Edits to a nanobody directed at isonitrile hydratase

A phenylalanine on a helix of isonitrile hydratase offered the nanobody an aromatic surface in a largely polar site. All structures and binding outcomes described here were computed predictions, with no experimental measurement behind them.

Target sequence: MKIAIVCFDNFTDIDVFLPWDLLNRVRLVGGISDWDVQLLGTEQSHISMSGLRIPMTGSISNIPFADAVIFASGKGVKDLYKNQQYINSIHVDPQRQLIGSMCSGSLLLGAKKLLTGKKATTYPSAVEQLKEFGVEVIEKSFVNEGNISTAAGCFAAQELSAWIIRTLLNEEMVDIVLETVQPVGKGLYF

Starting nanobody: QVQLVETGGGLVQAGGSLRLSCATSGFTVSDSNSGWYRQAPGKERELVASISREGKINYADSVKGRFTISRDNAKNTISLEMNSLKPDDTAVYYCNIIIESDPFGDNWGQGTQVTVSS

Folding the sequences together gives this model.
Amino acid sequence: MKIAIVCFDNFTDIDVFLPWDLLNRVRLVGGISDWDVQLLGTEQSHISMSGLRIPMTGSISNIPFADAVIFASGKGVKDLYKNQQYINSIHVDPQRQLIGSMCSGSLLLGAKKLLTGKKATTYPSAVEQLKEFGVEVIEKSFVNEGNISTAAGCFAAQELSAWIIRTLLNEEMVDIVLETVQPVGKGLYF
Amino acid sequence: QVQLVETGGGLVQAGGSLRLSCATSGFTVSDSNSGWYRQAPGKERELVASISREGKINYADSVKGRFTISRDNAKNTISLEMNSLKPDDTAVYYCNIIIESDPFGDNWGQGTQVTVSS
Repeated sequence: MKIAIVCFDNFTDIDVFLPWDLLNRVRLVGGISDWDVQLLGTEQSHISMSGLRIPMTGSISNIPFADAVIFASGKGVKDLYKNQQYINSIHVDPQRQLIGSMCSGSLLLGAKKLLTGKKATTYPSAVEQLKEFGVEVIEKSFVNEGNISTAAGCFAAQELSAWIIRTLLNEEMVDIVLETVQPVGKGLYF
Repeated sequence: QVQLVETGGGLVQAGGSLRLSCATSGFTVSDSNSGWYRQAPGKERELVASISREGKINYADSVKGRFTISRDNAKNTISLEMNSLKPDDTAVYYCNIIIESDPFGDNWGQGTQVTVSS
């Protein structure tokens, strides 16, 4: 199983690293050795919104080979969702791939015409832009439409990661992973 | 250095067949994620067929049941067998290969023209 997180300059750190960390726990805690989480970009590294240089694990040309693809959020989305060269370089298939977005990353799905006539959520400041793609915006933290899901708010990464793990594996693995991030005394114990 | 050369394009009548071949050098195709893309005039480049390093094959809906991708490790080639061709299949076809040792290398061929006449 291959899970790709699509990054770019000025991505929101937690919206990449929370799903990165949760999804990697399938391998690190759940013991599934054929579970590979990837950071994909247009460059060998990208600079996050907090100013960290983050190495990518591969180019966006690897997206078609992933079982699930998550589009990150951030200030960089506003430079990219109207950039037709960038949008056209992204090749996803919602008939065979799980496709997800964190917060404003839903604008990239809108630009790919993956959400037209569908229900979705997004970060509050991106609602009007998402509506311009013919999307019914739902004021919830997580919205699923078949093989496409959208998450709003950083901690909705748990619902997005759970959806991917449940769909590709099972509910038991969801419980194993999510328990490890609960506060001590509320699902995590020594 | 990785090199890709596409061959097998040409002019064919609707309903006809062509076989595209992508000859590779500088790596072993069994270690690669490979795909055939096409670009018609005035359209975006689209992924037509893919074969992963592990051998997982996928097709675009528009070509399912008509096109077959294959990998020949002995000849170090990726092929696309195209049957029941339609005028809408007219495009330049490109081979793309990403090797495990260089996952940032976008290795593309020069392309081969396929023209399907009505």

Numbering is sequential along each chain, not by an antibody scheme, and residues are the binder's unless marked as the target's. Initially, N33 and S50 lay against that phenylalanine, target F65, while E54 and K56 formed salt bridges with target K2 and D67. In CDR3, I98, P103, F104 and D106 covered a target loop and the adjoining helix. Each mutant was compared with the parent sequence, the best design up to that point.

Carrying Y to K at position 59 and P to S at position 103, the first mutant fell far below the parent sequence in predicted binding. P103 had rested on target G58, with backbone hydrogen bonds to target S59 and N62. Serine kept only the last of these contacts and bonded to the backbone of target T57, from which F104 withdrew. Removing proline's ring may have loosened CDR3, although K59, grazing target D93, could also have contributed.

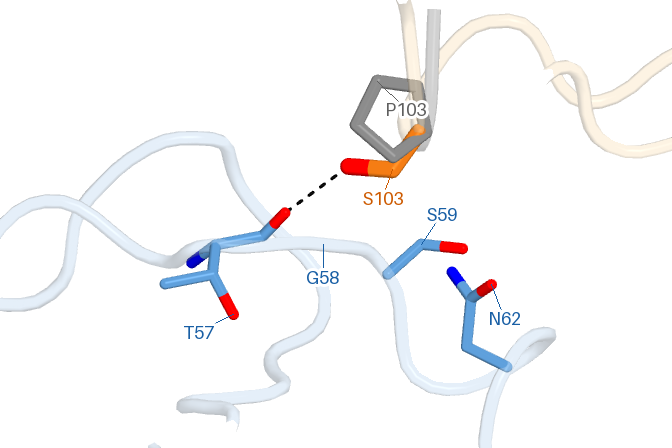
P to S at position 103, with the old side chain gray, the new one orange, and target T57, G58, S59 and N62 blue. Each close-up shows one of several predicted models, with close polar atoms joined by dashes; the discussion ignores those that don't recur across predictions.

With N to L at position 33 and D to L at position 106, the modelled interaction lost much of its strength. No reliable placement emerged. N33 had touched target F65, and D106 had hydrogen-bonded to target S61, a bond that a leucine side chain cannot make.

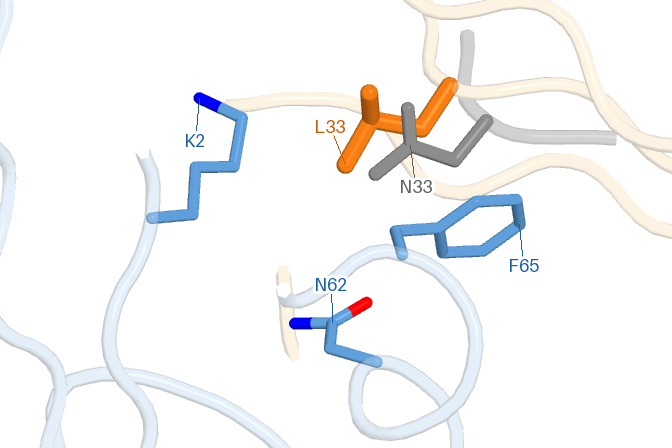
N to L at position 33, near target K2, N62 and F65.

The predicted consequence of S to R at position 30, E to D at position 54, I to A at position 57 and I to P at position 99 was a gain in binding. The shorter D54 gave up the salt bridge to target K2, and the other positions had no stable contact before or after, so their contacts did not explain the gain. All four edits were carried forward. In this new parent sequence, N33, N58 and D106 also hydrogen-bonded to target N62, R96 and S59, respectively.

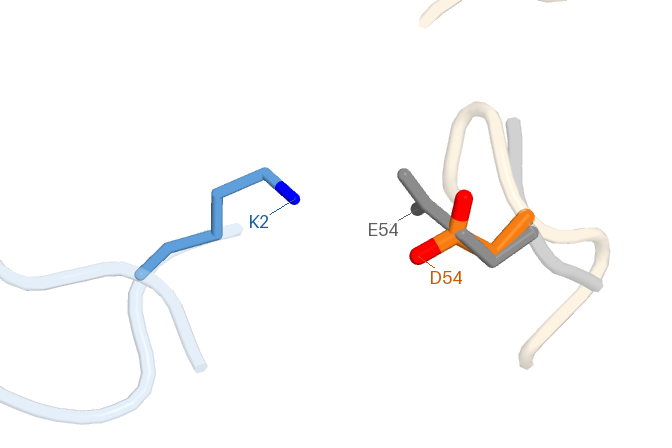
E to D at position 54, beside target K2.

After N to I at position 33 and P to N at position 103, the computed grip loosened sharply. The complex could not be modelled with confidence. Isoleucine lacks the amide with which N33 had bonded to target N62, and asparagine may have freed the backbone that P103 had presented to target S59 and N62.

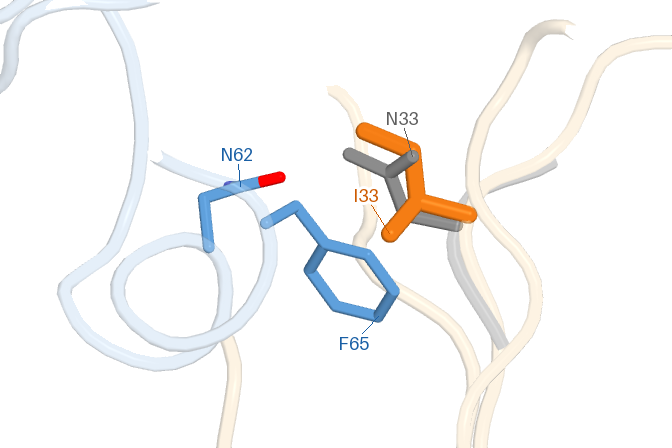
N to I at position 33, overlaid on the earlier pose with target N62 and F65.

Modelling S to M at position 34, I to G at position 51, S to G at position 52 and D to Y at position 106 suggested poorer binding. The first three positions still only brushed target F65, but the bulky tyrosine lost the hydrogen bonds from D106 to target S59 and S61. That loss, or the added flexibility of glycines in CDR2, may have outweighed a new contact between L47 and target H91.

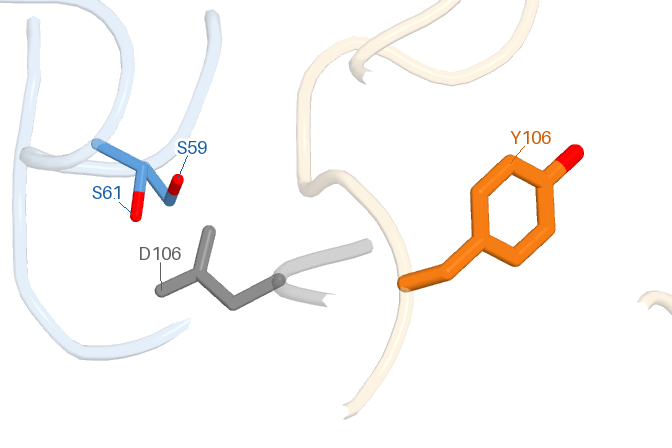
D to Y at position 106, with target S59 and S61.

It appeared that N to R at position 33, S to R at position 50, N to K at position 58 and F to L at position 104 left predicted affinity much lower. No dependable arrangement was found. Long, positive side chains may have crowded target F65, where N33 and S50 had sat, or repelled target R96, the partner of N58. The effect of replacing F104 on the target loops could not be separated.

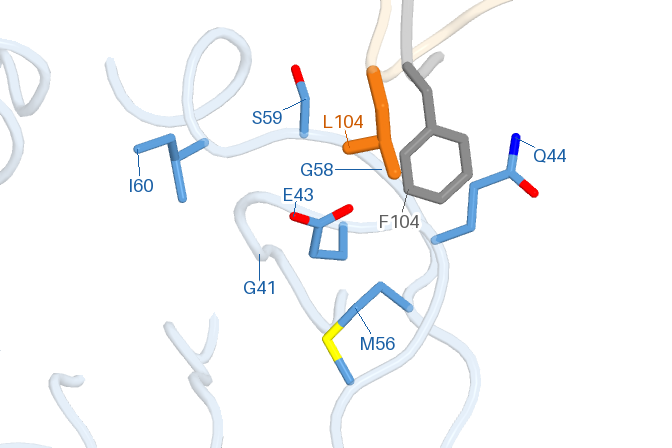
F to L at position 104, overlaid on the earlier pose near target E43, Q44, M56 and G58.

A mutant with S to T at position 52, N to D at position 58, P to T at position 103 and D to N at position 106 was predicted to bind far less well than the parent sequence. T103 retained proline's backbone bonds and added a bond to target T57, while T52 stayed marginal. However, positions 33, 58 and 106 lost hydrogen bonds to target N62, R96 and S59, respectively, suggesting a polar network sensitive to modest changes.

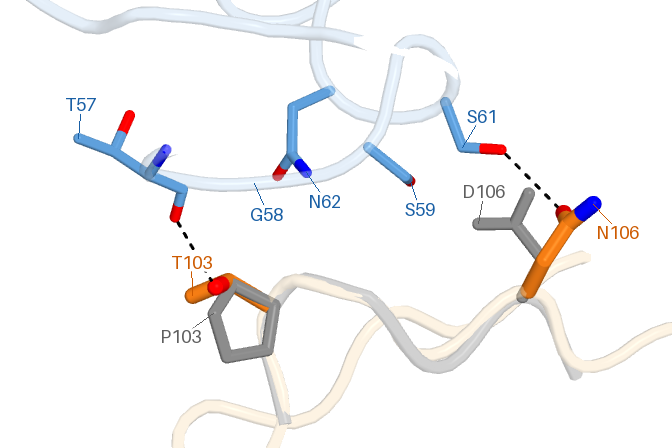
P to T at position 103 and D to N at position 106, with target T57, S59, S61 and N62.

The computed interaction for N to T at position 33, S to L at position 52, I to S at position 98 and F to M at position 104 was much weaker. Its geometry was too uncertain to assign contacts. Shortening N33 and I98 might have withdrawn support from the helix around target N62, which both had touched.

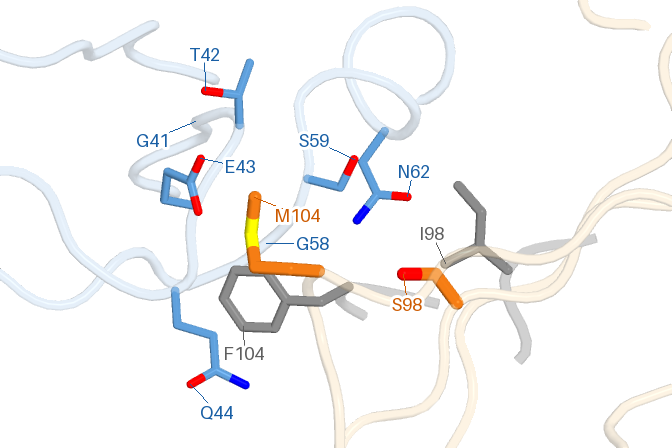
F to M at position 104 and I to S at position 98, near target E43, Q44, S59 and N62.

For I to Q at position 98 and F to T at position 104, the predicted result was a large loss of binding. Glutamine still lay against target S61 and N62, whereas threonine kept target Q44 and G58 but lost phenylalanine's contacts with target E43, M56, T57 and S59. Burying a polar amide at position 98 may have been costly, but neither edit was tested alone.

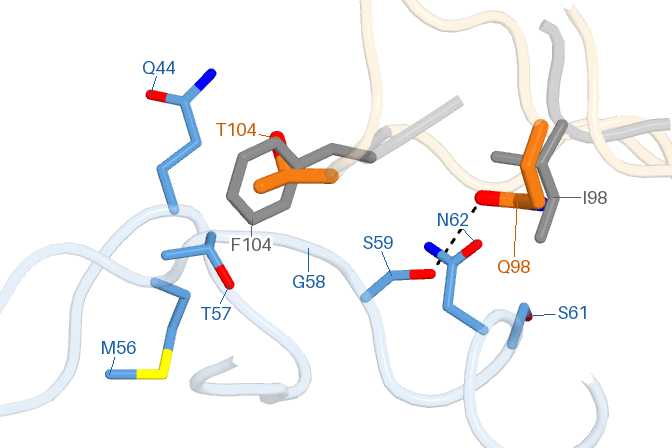
F to T at position 104 and I to Q at position 98, with target Q44, G58, S61 and N62.

With S to E at position 52 and I to L at position 98, the modelled grip loosened. E52 remained at the fringe of target F65. Leucine kept isoleucine's contacts and also reached that ring, but the hydrogen bonds from N33 to target N62 and from D106 to target S59 disappeared. The extra nonpolar contact apparently did not compensate.

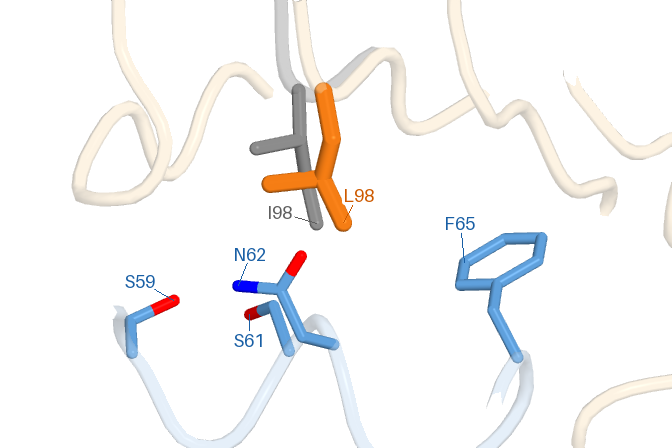
I to L at position 98, with target S59, S61, N62 and F65.

Calculations on D to E at position 54 and F to S at position 104 suggested better binding. The longer glutamate restored the salt bridge to target K2, although R53 now also sat near that like charge. Serine only skimmed the loops that phenylalanine had covered, and D106 lost its bond to target S59. The salt bridge plausibly helped, though its share was not isolated, and the aromatic ring evidently could be spared. Both edits entered the parent sequence.

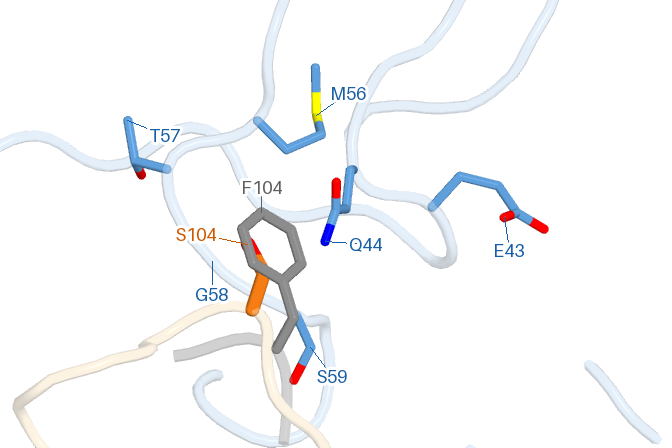
F to S at position 104, with target E43, Q44 and M56 through S59.

Together, P to R at position 103 and D to L at position 106 left the expected affinity far lower. Arginine kept the backbone bonds and formed a salt bridge with target D36, while S104 and G105 gained backbone bonds to the target. These additions seemingly could not offset the loss of proline's rigidity, of the bonds from D106 to target S61 and N33 to target N62, or of the packing S52 had by then established on target F65.

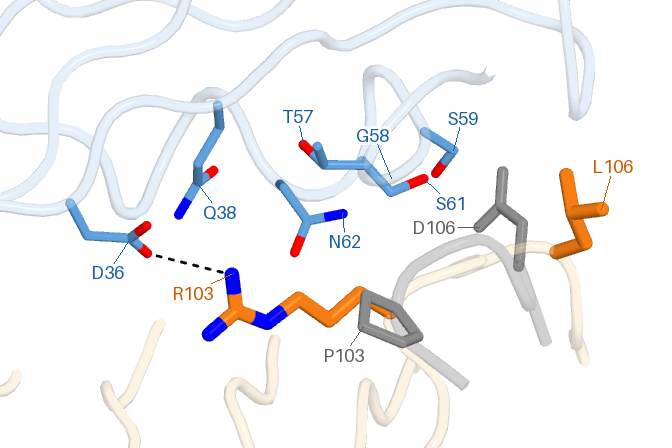
P to R at position 103 and D to L at position 106, with target D36, S59, S61 and N62.

The mutant bearing I to G at position 51 and P to K at position 103 greatly underperformed the parent sequence in predicted binding. Lysine also reached target D36 but lost the backbone bond to target S59, to which D106 bonded again. G51 remained peripheral, and its neighbor S52 came away from target F65. Both edits may have made their loops too flexible.

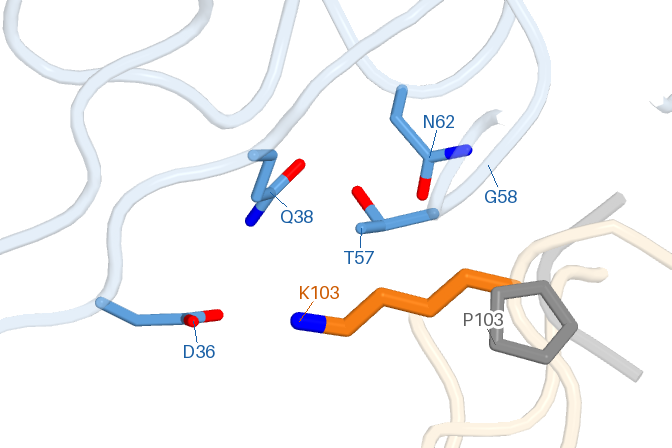
P to K at position 103, with target D36, Q38 and N62.

With S to K at position 50, S to A at position 52, R to S at position 53 and I to L at position 98, the modelled interaction weakened greatly. The nanobody adopted a different pose. K50 paired with target D67, positions 50 and 52 left target F65, and position 98 moved from target S61 and N62 to target P64 and F65. Any relief from removing the positive charge near target K2 was apparently too small to compensate.

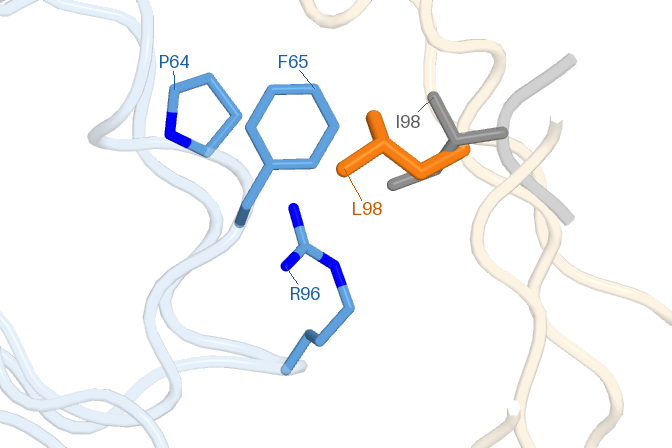
I to L at position 98, with the old binder overlaid on the new pose near target P64, F65 and R96.

The computed consequence of N to I at position 33, S to K at position 50, I to Y at position 51 and N to Q at position 96 was a large loss of binding. No trustworthy complex emerged. I51 and N96 had made only glancing contacts, so replacing the small polar N33 and S50 beside target F65 was a plausible, unproven cause.

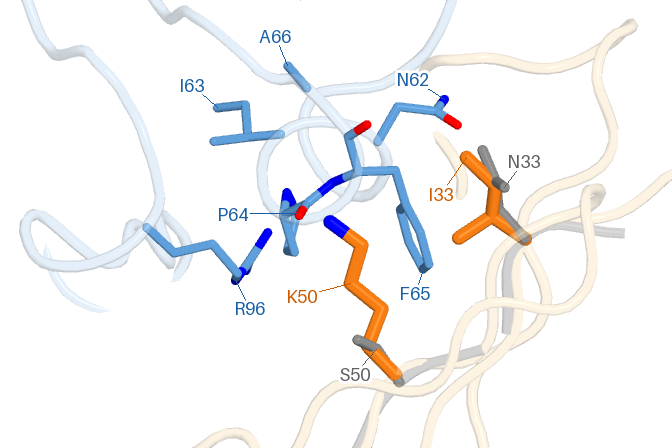
S to K at position 50 and N to I at position 33, overlaid on the earlier pose near target N62, P64, F65 and R96.

After S to F at position 34, S to E at position 50, S to A at position 52 and N to F at position 58, the predicted grip became far looser. The binder's placement was unresolved. The serines had all bordered target F65, where added bulk or charge may have fitted poorly, and phenylalanine could not reproduce the hydrogen bond from N58 to target R96.

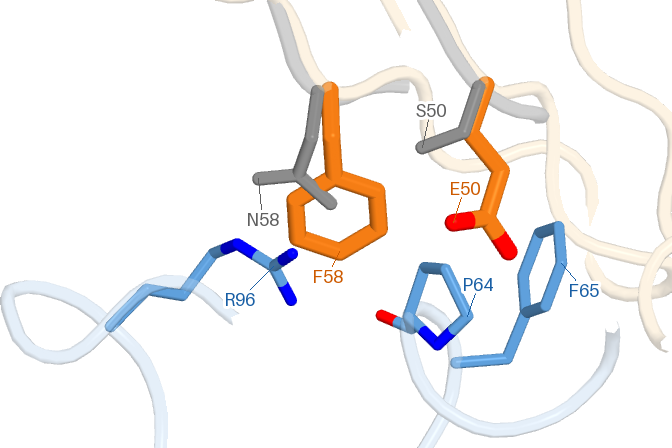
N to F at position 58 and S to E at position 50, overlaid on the earlier pose with target P64, F65 and R96.

Modelling S to T at position 52, P to I at position 103, S to Y at position 104 and D to E at position 106 suggested much poorer binding. Tyrosine settled against target Q44 and G58, and glutamate bonded to target S59 and S61. Isoleucine, however, lost proline's backbone bonds, T52 eased away from target F65, and N33 lost its bond to target N62. These losses probably outweighed the added contacts.

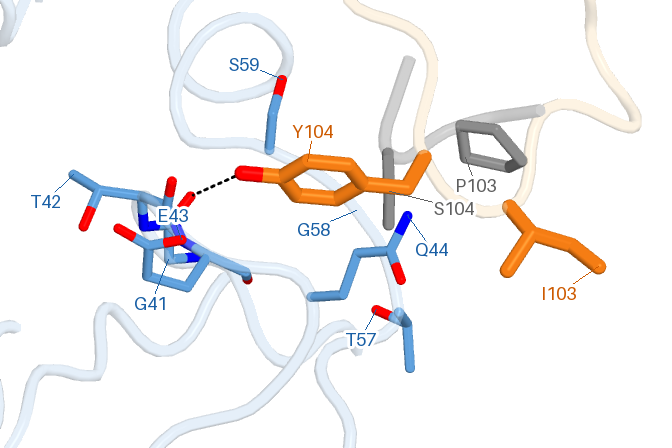
S to Y at position 104 and P to I at position 103, near target Q44, T57, G58 and S59.

The best design overall carried S to R at position 30, I to A at position 57, I to P at position 99 and F to S at position 104, with position 54 back at its original glutamate. It was predicted to bind far better than the starting nanobody, and its interface was modelled with confidence.

Final sequence: QVQLVETGGGLVQAGGSLRLSCATSGFTVRDSNSGWYRQAPGKERELVASISREGKANYADSVKGRFTISRDNAKNTISLEMNSLKPDDTAVYYCNIIPESDPSGDNWGQGTQVTVSS

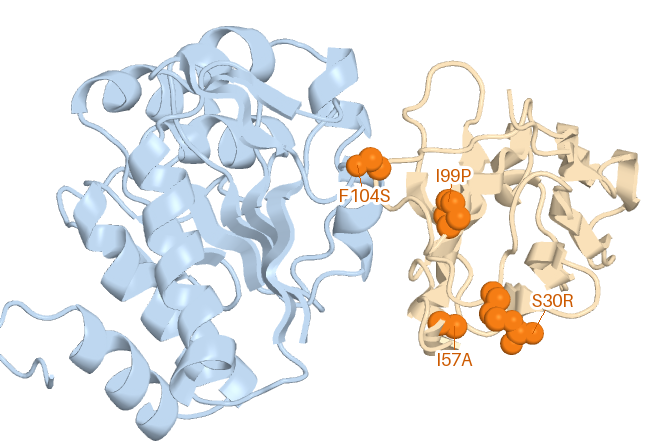
The whole final complex, with the target pale blue, the binder pale orange and side chains that differ from the start as orange spheres.

The predictions favored a CDR3 with proline at position 103, its backbone bonded to target S59 and N62, aspartate at position 106 for target S61, and isoleucine at position 98 against the helix. Around target F65 they favored the small polar N33, S50 and S52. An amide at position 58 suited target R96, and glutamate at position 54 was long enough to pair with target K2. Framework Y37, E44 and L47, never edited, met target H91, N88 and P64. Position 104 needed no aromatic ring, while R30, A57 and P99 accompanied a gain without lasting contacts of their own.

The predictions disfavored mutants that replaced P103, even for a new salt bridge, altered N33, N58, I98 or D106, or put long charged side chains at position 50. Because every mutant combined edits, these preferences remained inferences about the individual positions.